Antibody Fv variants against a Megasphaera helix-turn-helix protein

Target, a DNA-binding helix-turn-helix protein from Megasphaera (possibly one domain of it): MPKVNLEFIKKRRKELHITQAEMATALGLSSSSGYNHYENGNRRFTANIMPMMAKILKCSIENLYT

Starting Fv: VH: EVQLVESGGGLVQPGGSLRLSCAASGFIEDYLFLSWVRQAPGKGLEWVATITVEVGITYYLDSVKGRFTISRDSSKNTLYLQMNSLRAEDTAVYYCAPLGSTESSYWGQGTLVTVSS VL: DIQMTQSPSSLSASVGDRVTITCKASQNINKNLAWYQQKPGKAPKTLIYLASKLQTGVPSRFSGSGSGTDFTLTISSLQPEDFATYFCLQKEIIPFTFGQGTKVEIK

Here is the predicted structure of the unmutated complex.
């Protein structure tokens, strides 16, 4: 069963110079804390968020999984 | 580098409507979101609305919610602000601002909207 | 909503002076603050993002610092082209909010 690759997501976001607050705004989340819970593994990314993540991070959806 | 050019400002009576445009001359897909920011004459800056580029989520200042609509046309590389039910306090220079990108420091030059009887 | 309070509202300075402008947020915005420069009749220009990171093409005499609620923009040696109005912006929480601006004038 593939898992969300949190290390890739964090690294790619930083490579693109996107802040967690900017990710939150771009994903329709209320604050950087809301996004941080996803990126640190405290909350699972939803199926609706994953396609948006791929677009924002300029990668394939497959890149988001191990 | 993306250049942003606003247009569509003008003089309008209270209760009237205007549609502002912001034409981009580069890849706006490199932006996370684009915004309208306004500045009343001799006053400070006020955020008005934001649209996210990839998903199209919209956000509005409370005082304009229900009256203004932000949108974009990716085929024309253009951001819009439809302004309805205009009030005197909406009088300002309106800027197209790339608040969702660290790669660009340049806003548009602005378009003046005057709401006056 | 988060209120951003800039100090001072205006200041007079000479070329070569060290200039310090502050912004205070009404609640924690982490480091999600940007600084903008606006010259009369011109659009704003980004100087600093993420509180302390210098935007490409901005001279190194500009610097930013702070986290949480208290933020500072410093111009180490004021130049003739630096006479302008400066604004801070928080991007932690919608609605995004600007400080009221600081006008830097020639003495």

The site centred on the target's helical residues A21, E22 and T25 to L27, flanked by I18, T19, S32, M52, K55 and K58. Below, H: and L: mark the binder's heavy and light chains, each numbered sequentially, and unprefixed residues are the target's. All structures were modelled, and every binding outcome is a prediction from those models, not a measurement. Each round was built on and compared with the parent sequence, the best design up to then.

Round 1. Replacements: T to E at position H:52, L to I at H:99, T to V at H:102 and N to W at L:32; predicted classification: strongly affinity-reducing. H:T52 had rested against A26 and L:N32 against A21, while the other two only grazed the target. The variant had no reliable pose. Larger side chains may have crowded those alanines, but no single replacement could be blamed.

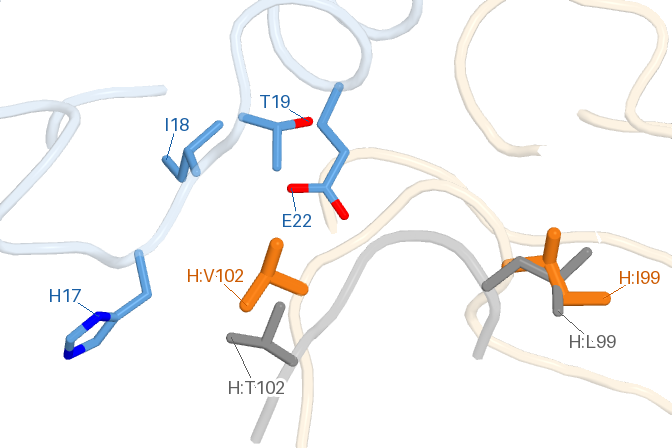
H:T102 to V and H:L99 to I, overlaid on the parent's pose near H17, T19 and E22, with old side chains gray, new ones orange and target residues blue. Only one of the repeated predictions is pictured each time, with dashes for its possible hydrogen bonds; a bond that most other predictions lack is treated as absent in the text.

Round 2. The variant with L to Y at position H:32, I to V at H:57, L to G at L:50 and I to P at L:93 was predicted to bind far less strongly. Its placement was uncertain. The replacements disturbed several nonpolar contacts together: H:L32 with I18 and E22, H:I57 with L27, and L:L50 with T19.

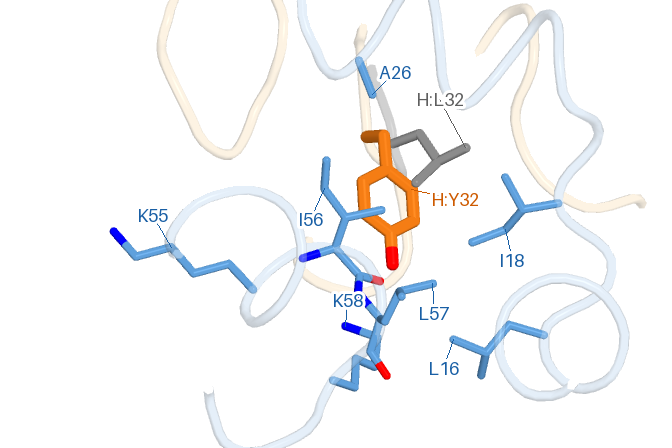
H:L32 to Y, overlaid on the parent's pose near I18, A26 and I56.

Round 3. With L to Y at position H:32 and E to D at H:54 installed, the Fv was predicted to be a much inferior binder. No dependable pose emerged. Tyrosine may have been too bulky beside I18, or aspartate too short to lie along K55 as glutamate had.

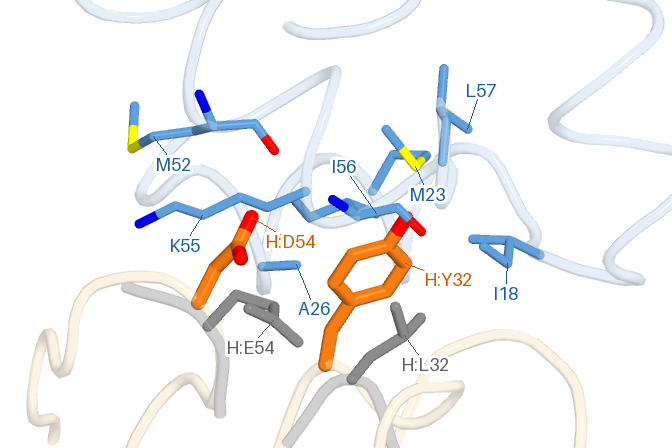
H:L32 to Y and H:E54 to D, overlaid on the parent's pose near I18, A26 and K55.

Round 4. L to M at position H:34 was flagged as probably indistinguishable from the parent sequence in affinity. Neither side chain made lasting contact with the target. Hydrogen bonds appeared between H:S101 and E22 without evident benefit, and the replacement was not kept.

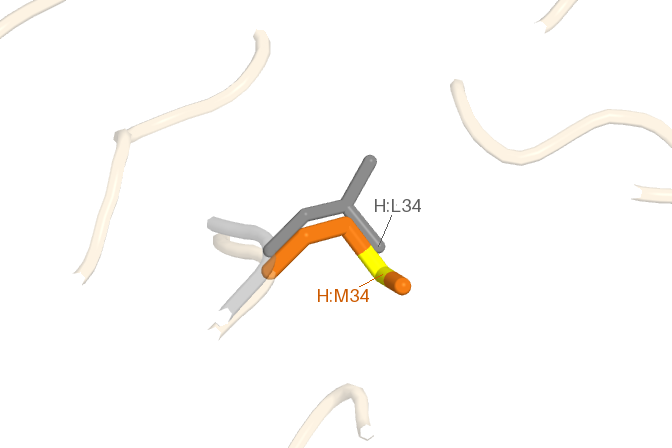
H:L34 to M, with no target residue near enough to draw.

Round 5. Relative to the parent sequence, L to P at position H:32, E to L at H:54, Y to L at H:59 and F to H at L:96 were together predicted to weaken association. The pose was unresolved. Leucine could not supply H:Y59's hydrogen bond to the T25 backbone, and proline may have distorted CDR-H1, but these effects were not separated.

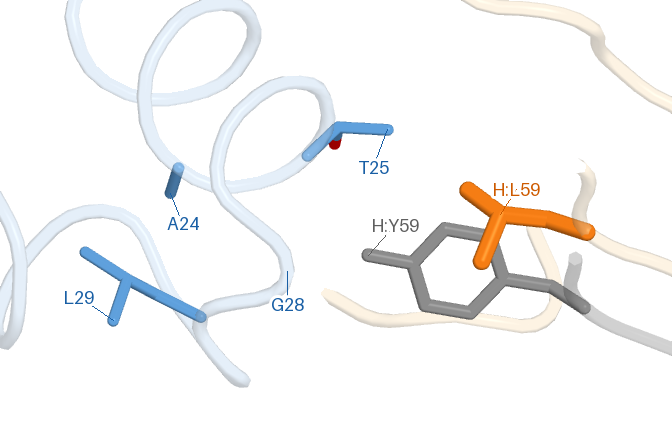
H:Y59 to L, near T25 and G28.

Round 6. Replacement: E to L at position H:29; predicted classification: affinity-neutral. Both residues hydrogen-bonded to K58 through their own backbone, which probably made the side chain's charge dispensable. The parent sequence stood.

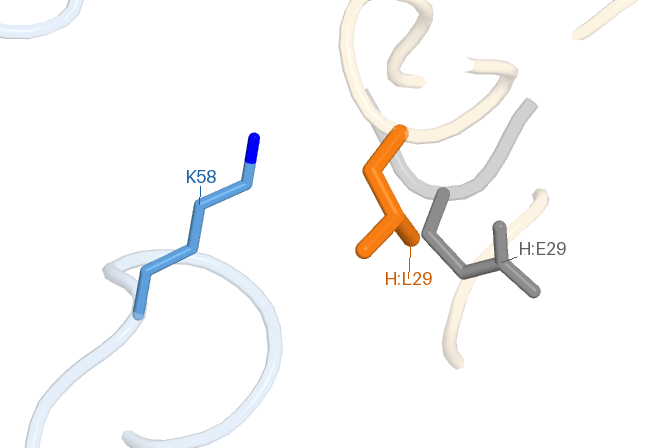
H:E29 to L, beside K58.

Round 7. The variant with I to R at position H:57 and I to P at L:94 was predicted to bind far more strongly, and became the parent sequence. Isoleucine at H:57 had only leaned on L27. Arginine lay across L27 and G28 and hydrogen-bonded to the A26 backbone, plausibly because carbonyls near a helix end are free to accept a donor. L:P94 touched T25, where isoleucine had made no steady contact. H:S101 also bonded to E22, and H:T102 met H17. The two replacements shared the credit.

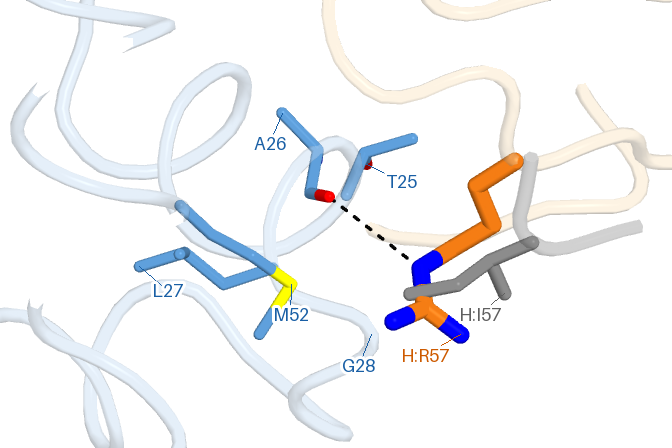
H:I57 to R, near A26, L27 and G28.

Round 8. With Y to F at position H:59 installed, the Fv was predicted to be a much poorer binder. The ring still sat against T25, but the hydrogen bond to its backbone went with the hydroxyl. The H:R57 bond to A26 and the H:E29 bond to K58 also disappeared. Despite some new packing elsewhere, this suggested that the hydroxyl helped position the wider interface.

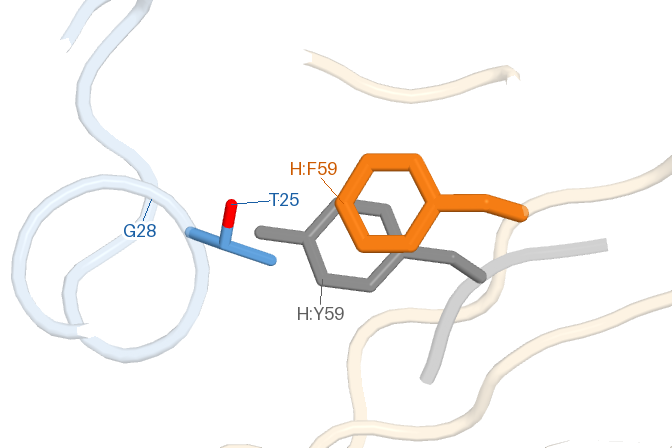
H:Y59 to F, near T25 and G28.

Round 9. S to T at position H:101 was flagged as probably binding about as tightly as the parent sequence. Threonine preserved both the backbone and side-chain hydrogen bonds to E22. Its added contact with T19 brought no clear gain, so serine stayed.

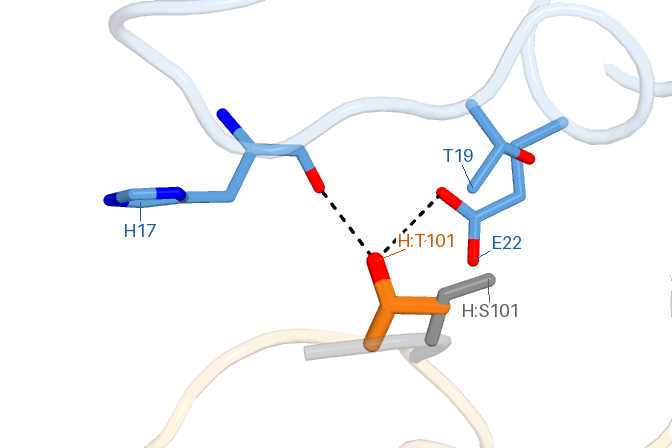
H:S101 to T, near H17, T19 and E22.

Round 10. Relative to the parent sequence, T to R at position H:102 was predicted to strengthen association, and it was carried forward. Threonine had simply rested against H17, whereas arginine also hydrogen-bonded to it. A long donor apparently suited this target loop, even though H:S101 lost its bonds to E22.

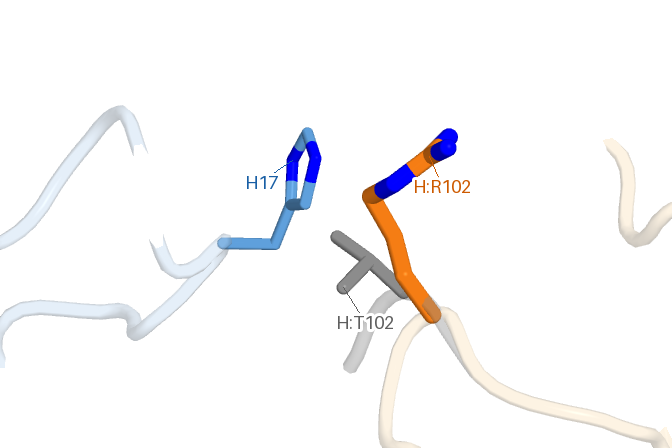
H:T102 to R, beside H17.

Round 11. Replacement: R to T at position H:57; predicted classification: strongly affinity-reducing. Arginine had bonded to the backbones of A26 and L27 and covered L27 and G28. Threonine, presumably too short, held none of these contacts, and a new salt bridge from H:D30 to K58 did not compensate. This supported arginine's part in round 7.

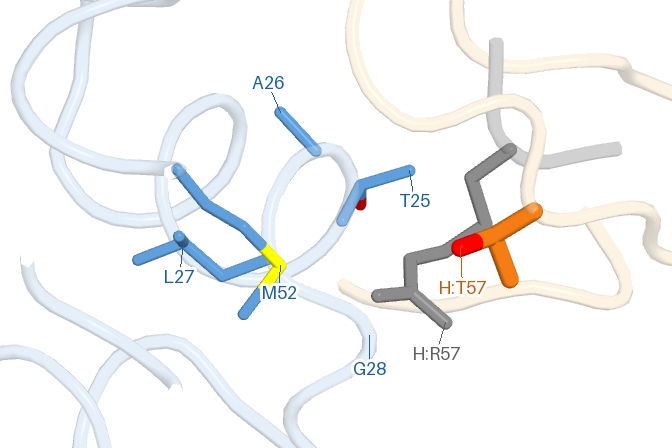
H:R57 to T, near A26, L27 and G28.

Round 12. The variant with L to R at position H:32, F to Y at H:33, N to T at L:32 and I to M at L:93 was predicted to bind far more weakly. It had no trustworthy pose. The original residues had contacted I18, A21, E22, T25 and S30. Placing a charge against nonpolar I18 was one possible cause among several.

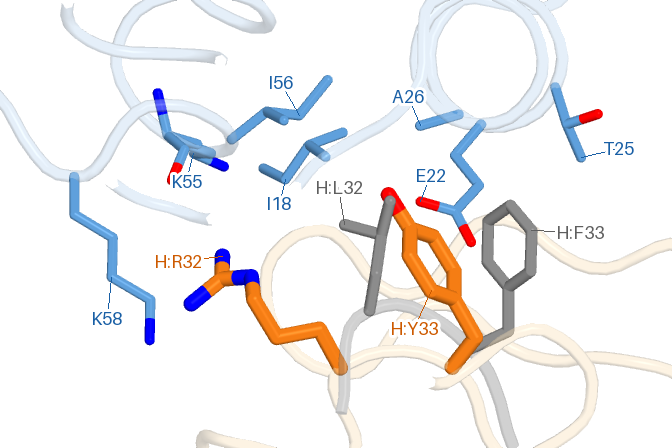
H:F33 to Y and H:L32 to R, overlaid on the parent's pose near I18, E22 and T25.

Round 13. With L to Y at position H:32, R to Q at H:57, K to R at L:91 and P to N at L:94 installed, the Fv was predicted to be a markedly inferior binder. Its docking was uncertain. The set removed both residues gained in round 7 and again enlarged the side chain facing I18, so the cause remained ambiguous.

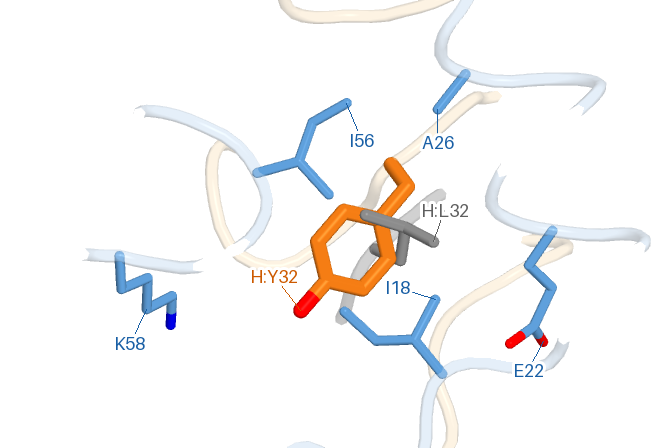
H:L32 to Y, near I18, E22 and A26.

Round 14. F to M at position H:33 was flagged as probably tighter than the parent sequence, and was adopted. Both residues lay against E22 and T25. Flexible methionine may have fitted the helix more closely, but the contacts did not explain the gain.

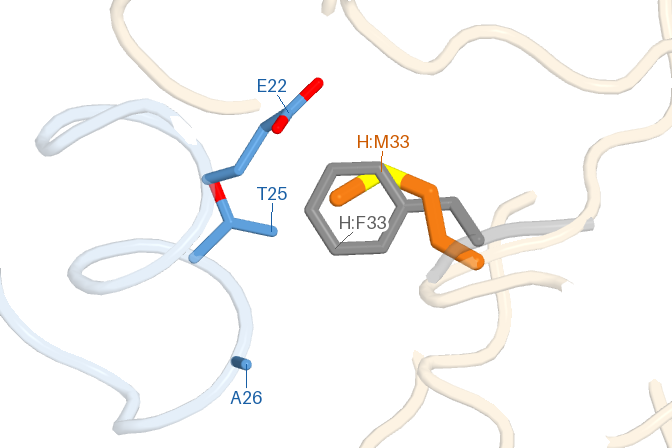
H:F33 to M, near E22, T25 and A26.

Round 15. Relative to the parent sequence, L to I at position L:50 left the predicted association about the same. Both isomers met T19, which seemed indifferent to where the side chain branched. Leucine was retained.

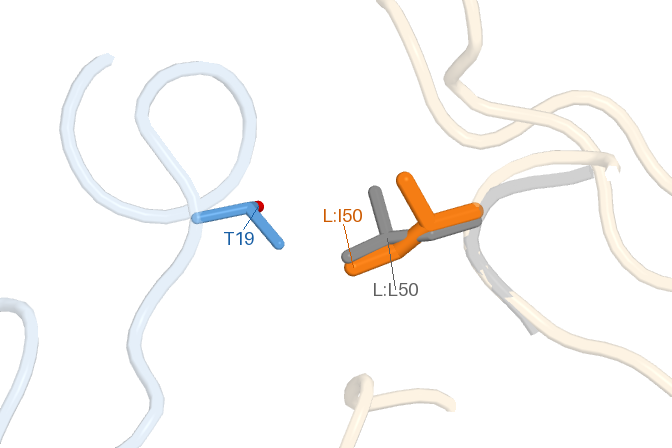
L:L50 to I, beside T19.

Round 16. Replacement: R to Q at position H:102; predicted classification: affinity-reducing. In this parent's model arginine only rested against H17, and glutamine did likewise, so the contacts left the loss unexplained. Arginine's reach or charge may have mattered, consistent with its advantage over threonine.

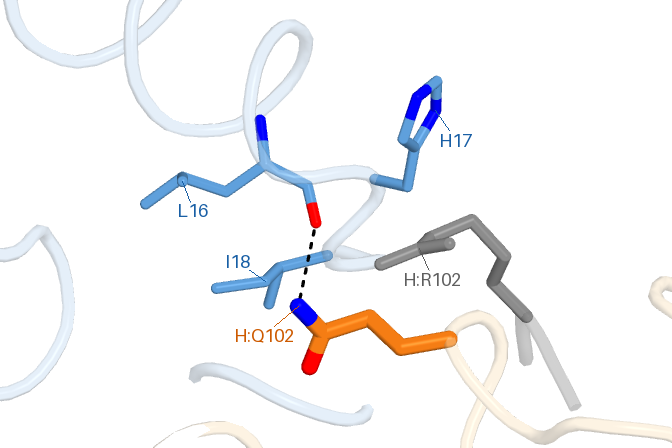
H:R102 to Q, near L16, H17 and I18.

Round 17. The variant with M to F at position H:33, T to V at H:52, E to D at H:103 and F to W at L:96 was predicted to bind more strongly, and became the parent sequence. The restored phenylalanine touched A26 as well as E22 and T25. H:V52 kept threonine's contact with A26 but not with T25, while the larger L:W96 settled against T25, which phenylalanine had only brushed. H:103 stayed out of steady contact. H:V55 gained K55, and H:R102 reached L16 and bonded to its backbone. Closer nonpolar coverage of the helix may have helped, but no replacement was isolated.

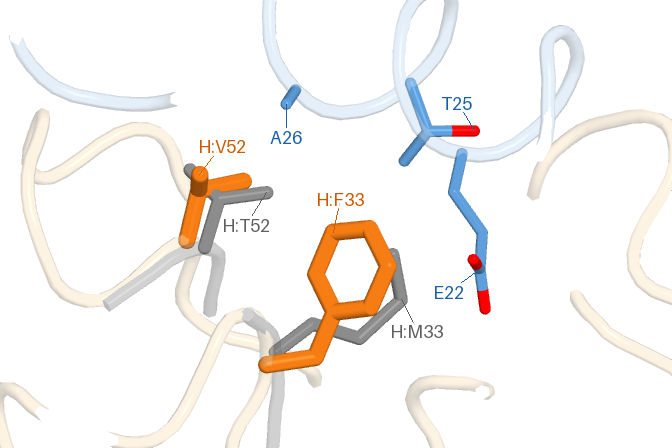
H:M33 to F and H:T52 to V, near E22, T25 and A26.

The round 17 design was the best overall, with a confidently modelled interface and far stronger predicted binding than the start. It carried H:V52, H:R57, H:R102, H:D103, L:P94 and L:W96.

Final Fv: VH: EVQLVESGGGLVQPGGSLRLSCAASGFIEDYLFLSWVRQAPGKGLEWVATIVVEVGRTYYLDSVKGRFTISRDSSKNTLYLQMNSLRAEDTAVYYCAPLGSRDSSYWGQGTLVTVSS VL: DIQMTQSPSSLSASVGDRVTITCKASQNINKNLAWYQQKPGKAPKTLIYLASKLQTGVPSRFSGSGSGTDFTLTISSLQPEDFATYFCLQKEIPPWTFGQGTKVEIK

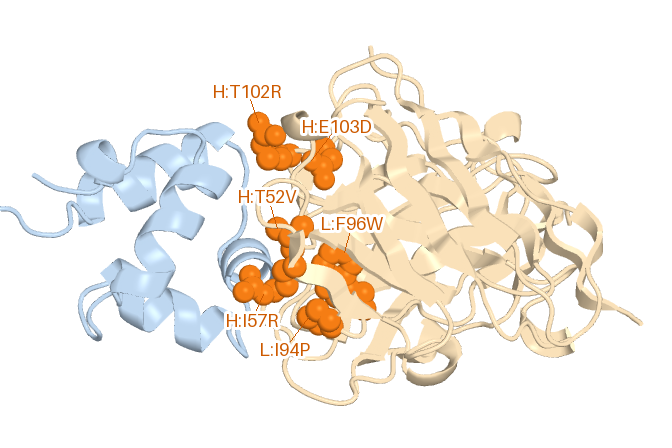
The final complex, with the target pale blue, the binder pale orange and side chains differing from the start as orange spheres.

The predictions favored nonpolar coverage of the target's central helix, surrounded by hydrogen bonds to its backbone. The clearest requirements were tyrosine at H:59 for T25, arginine at H:57 for A26 to G28, and arginine at H:102 for the L16 to I18 stretch. Phenylalanine or methionine served at H:33. H:V52 on A26, and L:P94 and L:W96 on T25, were favored only within combinations. In the final model, H:S101 and L:K91 gave E22 polar partners, H:E54 paired with K58, and L:N30 and L:E92 bonded to S32, though none was shown to be essential. H:29, H:34, H:101 and L:50 tolerated the replacements tried singly.

The predictions argued against removing the H:59 hydroxyl or shortening either arginine. Leucine also looked the safest choice at H:32, facing I18: every variant with tyrosine, proline or arginine there fared worse, although each carried other replacements too.